Biochemist: An arginine on one of the target's strands lies right against the antibody's light chain. The target is a bacterial DUF7662 domain-containing protein, and the binder is an Fv, numbered sequentially along each chain.

Target: MAKYAPLHEHLKSQIKVEIVMDFGEIEKIIGSKLPPSARKYSAWWAKGEAGQHVQKRAWLDAGYIVENFDIIRQRVTFQRRRS

Starting design: VH: DVQLQESGPSLVKPSQTLSLTCSVTGDSVSGQYWSWIRKFPGNRLEYMGYVYSPDLIHYNPSLKSRISITRDTSKNQYYLDLNSVTTEDTATYYCANTNKSYWGQGTLVTVSA VL: DIVLTQSPATLSVTPGNSVSLSCRASQSVDVQLHWYQQKSHESPRLLIKYIDFLASGIPSRFSGSGSGTDFTLSINSVETEDFGMYFCQQDYSQNATFGGGTKLEIK

Predicted starting complex, target first:
Amino acid sequence: MAKYAPLHEHLKSQIKVEIVMDFGEIEKIIGSKLPPSARKYSAWWAKGEAGQHVQKRAWLDAGYIVENFDIIRQRVTFQRRRS
Amino acid sequence: DVQLQESGPSLVKPSQTLSLTCSVTGDSVSGQYWSWIRKFPGNRLEYMGYVYSPDLIHYNPSLKSRISITRDTSKNQYYLDLNSVTTEDTATYYCANTNKSYWGQGTLVTVSA
Amino acid sequence: DIVLTQSPATLSVTPGNSVSLSCRASQSVDVQLHWYQQKSHESPRLLIKYIDFLASGIPSRFSGSGSGTDFTLSINSVETEDFGMYFCQQDYSQNATFGGGTKLEIK
């Protein structure tokens, strides 16, 4: 979580139901580059529990899931979980 | 088939308070962001602010001293109060939920002596 | 506030021709740039969200492009129902803002 803690804080502060971010904006927020697997594989972002994928805690613990991964546009869509 | 409907006076005198109601049918006011947006003569649009809950409200800084947006979940309505109006507040006022792309039909409010 | 500057203010076009409308932001809005159409006596209608994602029910002759501060709405083969006002809108900042609009009119 340490690398992705700034993304967690960013998402936790959001009030929107849907947050679309390009990979470059995410990199700006975390202060470092995303790993190649984040840019290449939807599984890196996939829904469900974090398991061994600690980066997922950044959005899951902020109340969001990844609804869409768009490799062509280099974007992810975070969707607020229904309460 | 969600519908938003603005209601209130069409004519308000300068220095008075402009008060509008948005009635929402087909969806709940609770748990969502509800906005007021106005269109001036000359087609300029201005985002005025939103309400989510009594503790989560945003106002356009240019209006902050004069604007109040509130809601009533029991009536499924939300409201705009704009104090101390001038002729420059003449506009068509829309209620909207831009997250869901819901818009009212708009109501023209004229501020005139 | 983030200022959105639209150009041209008015665009005259013969139906069947294609047009492009410009929106420039005073600072980066990332992907948080949306396009609305407003015809006379109607409420604004969402055309495109997040630069280039076509809203539900919008004809494919509409498209969007751009990044950061420079954005374009394109209408391929303009139809008579397309005449009206076009606004860009950003919600990157908490205080959302609209551009000044482009009027699309028949030539």
């Amino acid at each position: 979580m340490a690398k992705y803690a700034p993304l967690h804080e960013h998402l936790k502060s959001q009030i929107k139901v849907e947050i679309v971010m390009d990979f470059g904006e995410i990199e700006k927020i975390i202060g470092s580059k995303l790993p190649p697997s984040a840019r290449k594989y939807s599984a890196w972002w996939a829904k469900g529990e974090a398991g061994q994928h600690v980066q997922k805690r950044a959005w899951l613990d902020a109340g969001y899931i990844v609804e869409n991964f768009d490799i062509i546009r280099q974007r992810v869509t975070f969707q607020r979980r229904r309460s | 088939d969600v519908q938003l409907q603005e209601s209130g006076p069409s004519l308000v005198k300068p220095s008075q308070t402009l008060s509008l109601t948005c009635s929402v049918t087909g969806d709940s006011v609770s748990g969502q962001y509800w906005s007021w947006i106005r269109k001036f003569p000359g087609n300029r649009l201005e985002y005025m602010g939103y309400v989510y809950s009594p503790d989560l409200i945003h106002y356009n800084p240019s209006l902050k001293s004069r604007i109040s947006i509130t809601r009533d979940t029991s009536k499924n309505q939300y409201y705009l109060d704009l104090n101390s109006v001038t002729t420059e507040d003449t506009a068509t006022y829309y209620c909207a939920n831009t997250n869901k792309s819901y818009w009212g039909q708009g109501t023209l409010v004229t501020v005139s002596a | 506030d983030i200022v959105l500057t639209q150009s041209p203010a008015t665009l005259s076009v013969t139906p069947g021709n294609s047009v492009s409308l410009s929106c420039r932001a005073s600072q980066s809005v990332d992907v948080q740039l949306h396009w609305y159409q407003q015809k006379s006596h109607e409420s604004p209608r969402l055309l495109i969200k997040y630069i280039d994602f076509l809203a539900s029910g919008i004809p494919s002759r509409f498209s969007g492009s751009g990044s950061g501060t420079d954005f374009t709405l394109s209408i391929n083969s303009v139809e008579t129902e397309d005449f009206g006002m076009y606004f860009c809108q950003q919600d990157y900042s908490q205080n959302a803002t609209f551009g000044g609009g482009t009027k699309l009119e028949i030539k």

What holds them together?

Structural biologist: Structures and outcomes here are all computed, not measured in an assay. That arginine, target Arg75, meets light Val31, Tyr50 and Asp52. Nearby, heavy Tyr33, Tyr50 and Leu56 gather around Ile15 on a target loop.

Biochemist: What does light V31A/Y50F do?

Structural biologist: Predicted binding is much weaker, with no reliable pose. Light Val31 normally rests on target Val20, Asp22 and Arg75, while light Tyr50 hydrogen-bonds to target Glu18. Alanine offers less packing and phenylalanine lacks the hydroxyl, so either could be responsible.

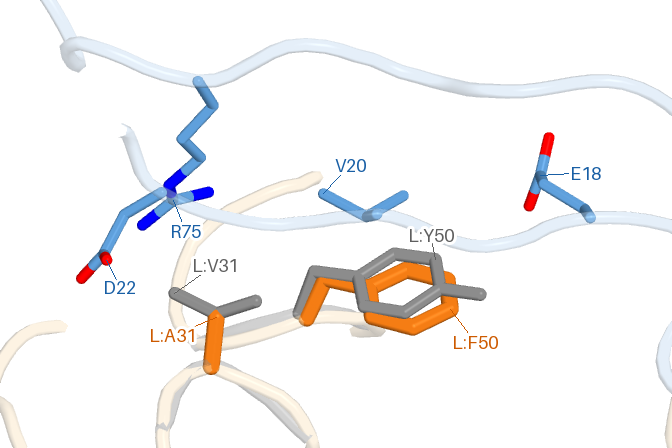
Light V31A/Y50F laid onto the earlier pose near target Glu18, Val20, Asp22 and Arg75, with old side chains gray, new ones orange and target residues blue. Only one of the repeated predictions is pictured each time, with dashes for its possible hydrogen bonds; only those that persist from model to model count as bonds in the text.

Biochemist: And heavy Y33R with light D30T/D52Y/Y92W?

Structural biologist: This variant is predicted to bind far worse and cannot be placed with confidence. It gives up light Asp52's salt bridges to target Arg73 and Arg75, and replaces the tyrosines that hydrogen-bond to target Glu25 and the Ile15 backbone. No single change can be blamed.

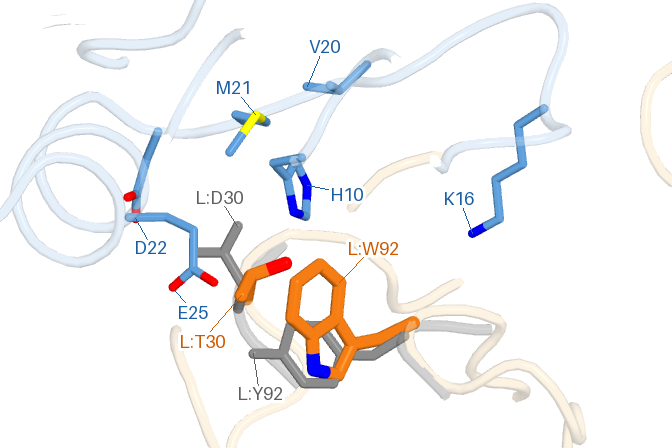
Light D30T/Y92W laid onto the earlier pose near target Lys16, Asp22 and Glu25.

Biochemist: How about heavy Y33A with light D30K/Q32E/I51T?

Structural biologist: Predicted affinity is far lower, again without a dependable pose. Light Asp30 sits near target Asp22 and Glu25, so lysine looks complementary. But heavy Tyr33's hold on target Ile15 goes too, and the other changes may mask any benefit.

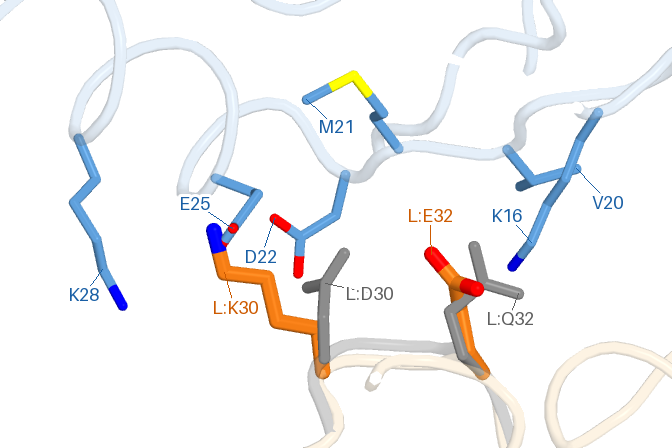
Light D30K/Q32E laid onto the earlier pose near target Lys16, Asp22 and Glu25.

Biochemist: What about heavy V29M with light D30Y?

Structural biologist: The pair is predicted to stabilize the complex and becomes the working design. Light Tyr30 lies against target Glu25 without aspartate's like charge, which plausibly outweighs losing light Tyr92's hydrogen bond there. Heavy Met29 makes no steady contact, though an indirect contribution is possible.

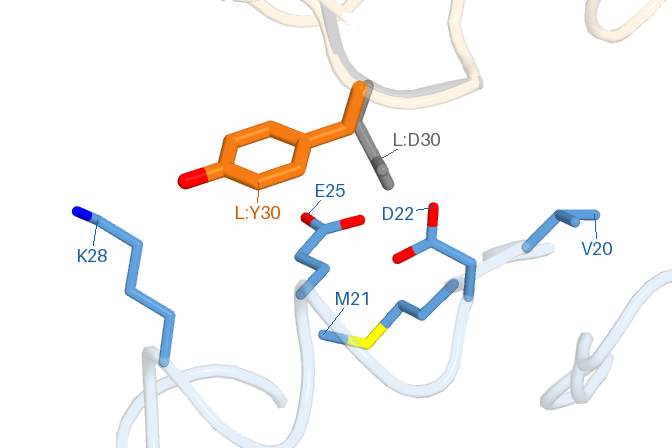
Light D30Y beside target Asp22, Glu25 and Lys28.

Biochemist: From there, light I51G/F53Y?

Structural biologist: Predicted binding is essentially unchanged, so the working design stays. Light Tyr53 hydrogen-bonds to target Asp70 and packs against Arg73, which phenylalanine only grazes. Light Gly51 loses a faint touch on target Arg75. Extra contacts need not bring a net gain.

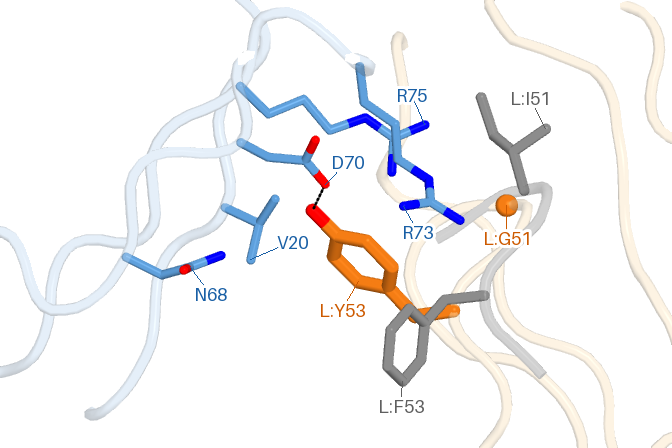
Light I51G/F53Y near target Asp70, Arg73 and Arg75.

Biochemist: Heavy G31N with light V31I?

Structural biologist: That is expected to be a much weaker binder, with no trustworthy pose. Isoleucine may overfill light Val31's space among target Val20, Asp22 and Arg75. Alternatively, heavy Gly31, which only brushes target Val17, may give its loop needed flexibility.

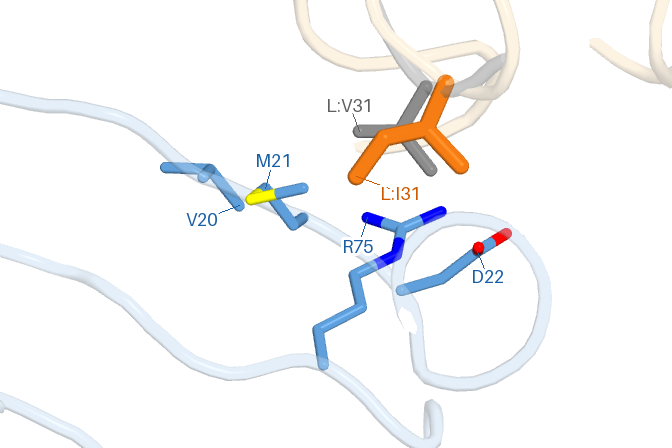
Light V31I among target Val20, Asp22 and Arg75.

Biochemist: What happens with heavy Y33S and light Q32A/Y50R?

Structural biologist: Together they are predicted to destabilize the complex. Light Arg50 trades tyrosine's hydrogen bond to target Glu18 for a salt bridge and still packs on Val20. Heavy Ser33 loses the packing and backbone hydrogen bonds at target Ile15 and Lys16, and light Ala32 loses only faint contacts. The salt bridge is not enough to carry this combination.

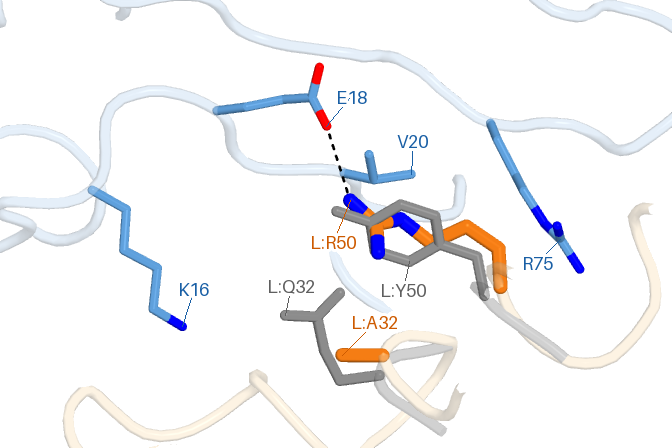
Light Q32A/Y50R near target Lys16, Glu18, Val20 and Arg75.

Biochemist: And heavy S30Y/Y33S with light F53S?

Structural biologist: Predicted affinity is higher, and all three enter the working design. Heavy Tyr30 reaches target Arg82, where serine has no steady contact, and heavy Tyr52 gains packing on target Val17. These may compensate for heavy Tyr33, which proves dispensable here. Light Ser53 only skims target Arg73 and Arg75.

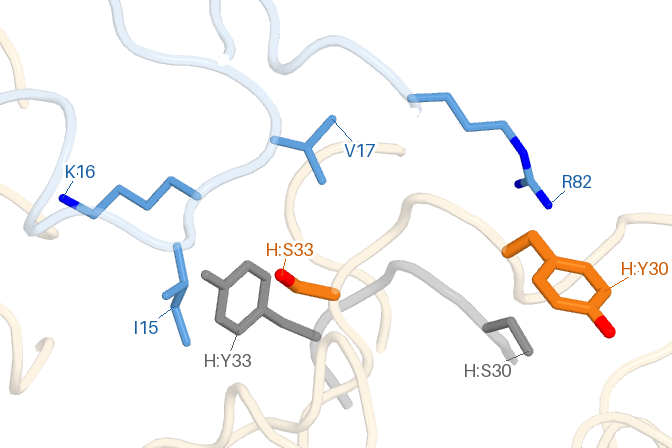
Heavy S30Y/Y33S near target Ile15, Val17 and Arg82.

Biochemist: Heavy G31Y with light Q32L/D52W?

Structural biologist: The variant is predicted to bind worse, in a different pose. Heavy Tyr31 now lies against target Arg39 and Lys40, and light Leu32 against target Arg75. Light Trp52 makes no steady contact, so aspartate's lost salt bridges to the target arginines are a likely cost.

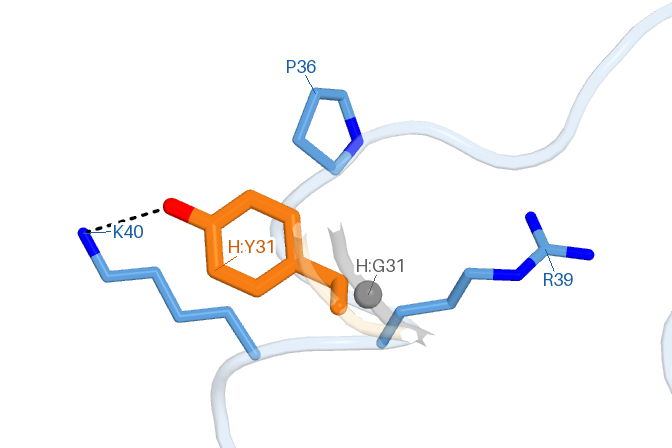
Heavy G31Y near target Pro36, Arg39 and Lys40, with the old binder laid onto the new pose.

Biochemist: What of heavy Y30S with light V31S/Y50W?

Structural biologist: They are predicted to destabilize the complex severely, leaving the pose uncertain. The heavy reversion removes the ring that meets target Arg82. Over target Val20, light Ser31 is small and polar, while light Trp50 is bulky and lacks tyrosine's hydroxyl. Each could hurt the fit.

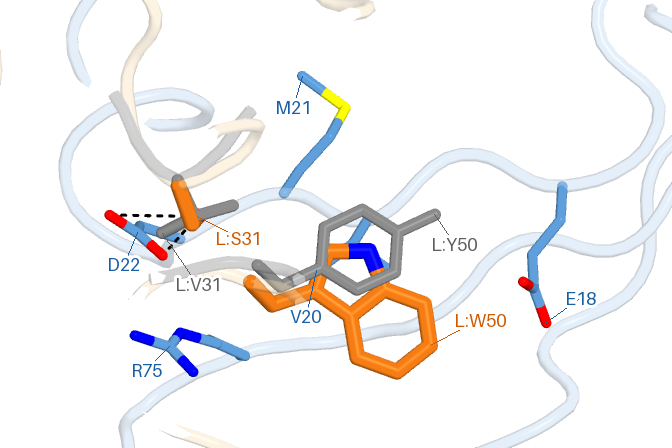
Light V31S/Y50W laid onto the earlier pose near target Glu18, Val20 and Arg75.

Biochemist: Heavy T98P with light Q32S?

Structural biologist: This is expected to be a stronger binder, and it becomes the working design. The contacts don't explain why. Heavy position 98 has no steady contact before or after, and light Ser32 merely brushes target Val20. Proline might stiffen the heavy CDR3 loop.

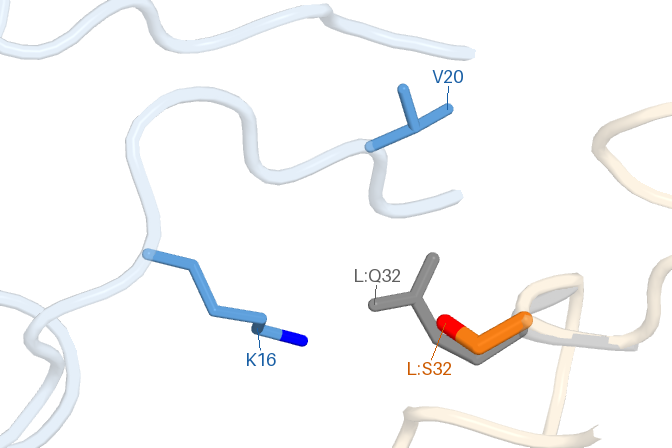
Light Q32S near target Lys16 and Val20.

Biochemist: Then heavy Y52D/N99D?

Structural biologist: Predicted affinity drops sharply. Heavy Asp52 meets target Ile15 instead of covering Val17 and Arg80 as tyrosine does, and heavy Asp99 hardly reaches target Lys16. Light Tyr50 loses its hold on target Glu18, and heavy Tyr30 its bond to the target Ser83 backbone. Light Lys49 and Asp91 gain salt bridges, apparently too little to compensate.

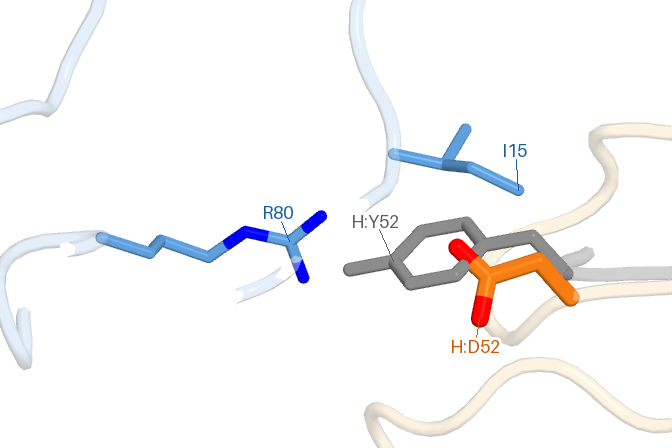
Heavy Y52D near target Ile15 and Arg80, with the old binder laid onto the new pose.

Biochemist: And heavy G31L/Y50L?

Structural biologist: Predicted binding stays about level, and neither change is kept. Heavy Leu50 packs on target Ile15 as tyrosine does, suggesting that a hydrophobic side chain suffices. Heavy Leu31 makes no steady contact, and heavy Tyr30 loses its bond to target Ser83.

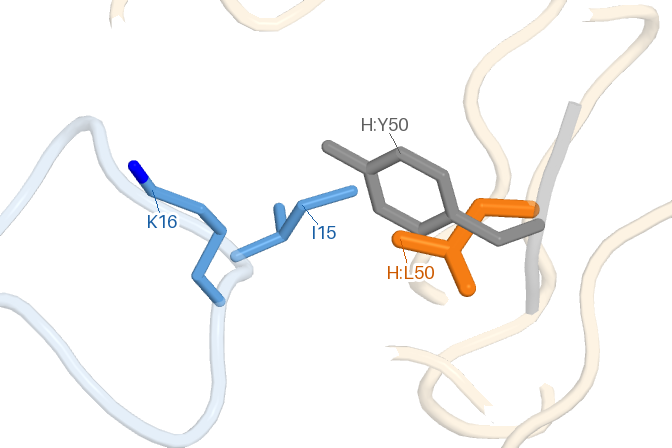
Heavy Y50L beside target Ile15 and Lys16.

Biochemist: How does heavy L56N/N99D/K100F with light N95P fare?

Structural biologist: Predicted binding is stronger, and all four join the working design. The pose shifts. Heavy Asn56 exchanges leucine's packing on target Ile15 for a hydrogen bond to the Ser13 backbone. Heavy Tyr52 moves from target Val17 and Arg80 onto Ile15, and heavy Pro98 and Asp99 settle against target Lys16. Heavy Phe100 and light Pro95 make no steady contact. Credit can't be divided, but N99D is tolerated here, which points toward Y52D in the earlier loss.

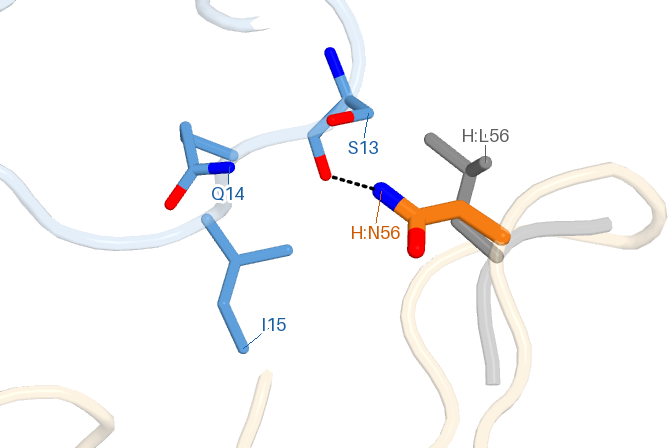
Heavy L56N near target Ser13, Gln14 and Ile15, with the old binder laid onto the new pose.

Biochemist: Heavy N56T with light Y50Q/I51D/D52Q?

Structural biologist: It is predicted to bind far worse, and no convincing pose emerges. The changes remove light Tyr50's ring from target Glu18, Ile19 and Val20, neutralize light Asp52 opposite the target arginines, and replace the asparagine bonded to target Ser13. Several losses probably add up.

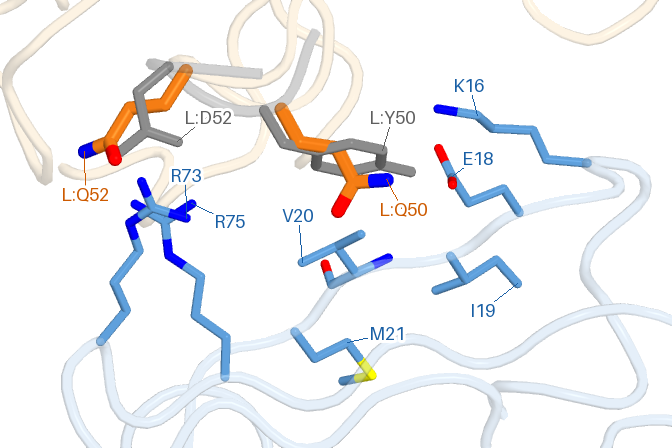
Light Y50Q/D52Q laid onto the earlier pose near target Glu18, Val20, Arg73 and Arg75.

Biochemist: Which design comes out best overall?

Structural biologist: The one carrying heavy V29M/S30Y/Y33S/L56N/T98P/N99D/K100F and light D30Y/Q32S/F53S/N95P. Its predicted binding is far stronger than the start's, with a confidently modelled interface.

Final design: VH: DVQLQESGPSLVKPSQTLSLTCSVTGDSMYGQSWSWIRKFPGNRLEYMGYVYSPDNIHYNPSLKSRISITRDTSKNQYYLDLNSVTTEDTATYYCANPDFSYWGQGTLVTVSA VL: DIVLTQSPATLSVTPGNSVSLSCRASQSVYVSLHWYQQKSHESPRLLIKYIDSLASGIPSRFSGSGSGTDFTLSINSVETEDFGMYFCQQDYSQPATFGGGTKLEIK

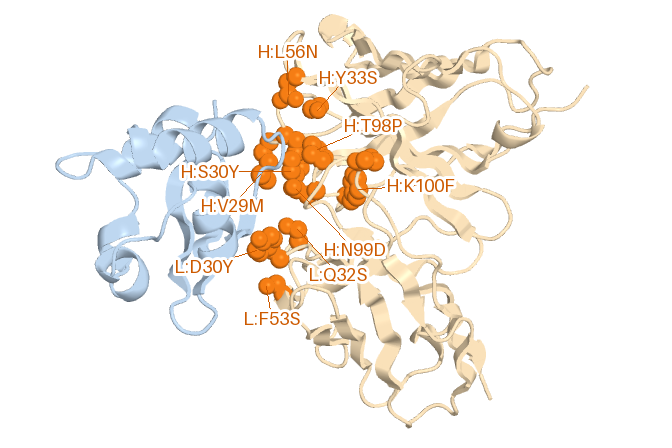
The whole final complex, target pale blue and binder pale orange, with side chains that differ from the start as orange spheres.

Biochemist: So what does this target want?

Structural biologist: The predictions favor a light-chain core of compact Val31 and aromatic Tyr50 over target Val20, with acidic Asp52 facing target Arg73 and Arg75. Every variant altering that core is predicted to bind worse, though always alongside other changes. Around it, light Lys49 pairs with target Glu18, light Asp91 pairs with target Lys16, and neutral tyrosines at light 30 and 92 cover target Glu25.

On the heavy side, they favor hydrophobic surface from Tyr50, Tyr52 and Pro98 around target Ile15, with Met29 and Tyr30 on target Val17. Heavy Asn56 supplies a polar group for the target Ser13 backbone, and heavy Asp99 sits against target Lys16. They argue against resizing light Val31, replacing light Tyr50, neutralizing light Asp52, or putting an acid at light 30 or heavy 52.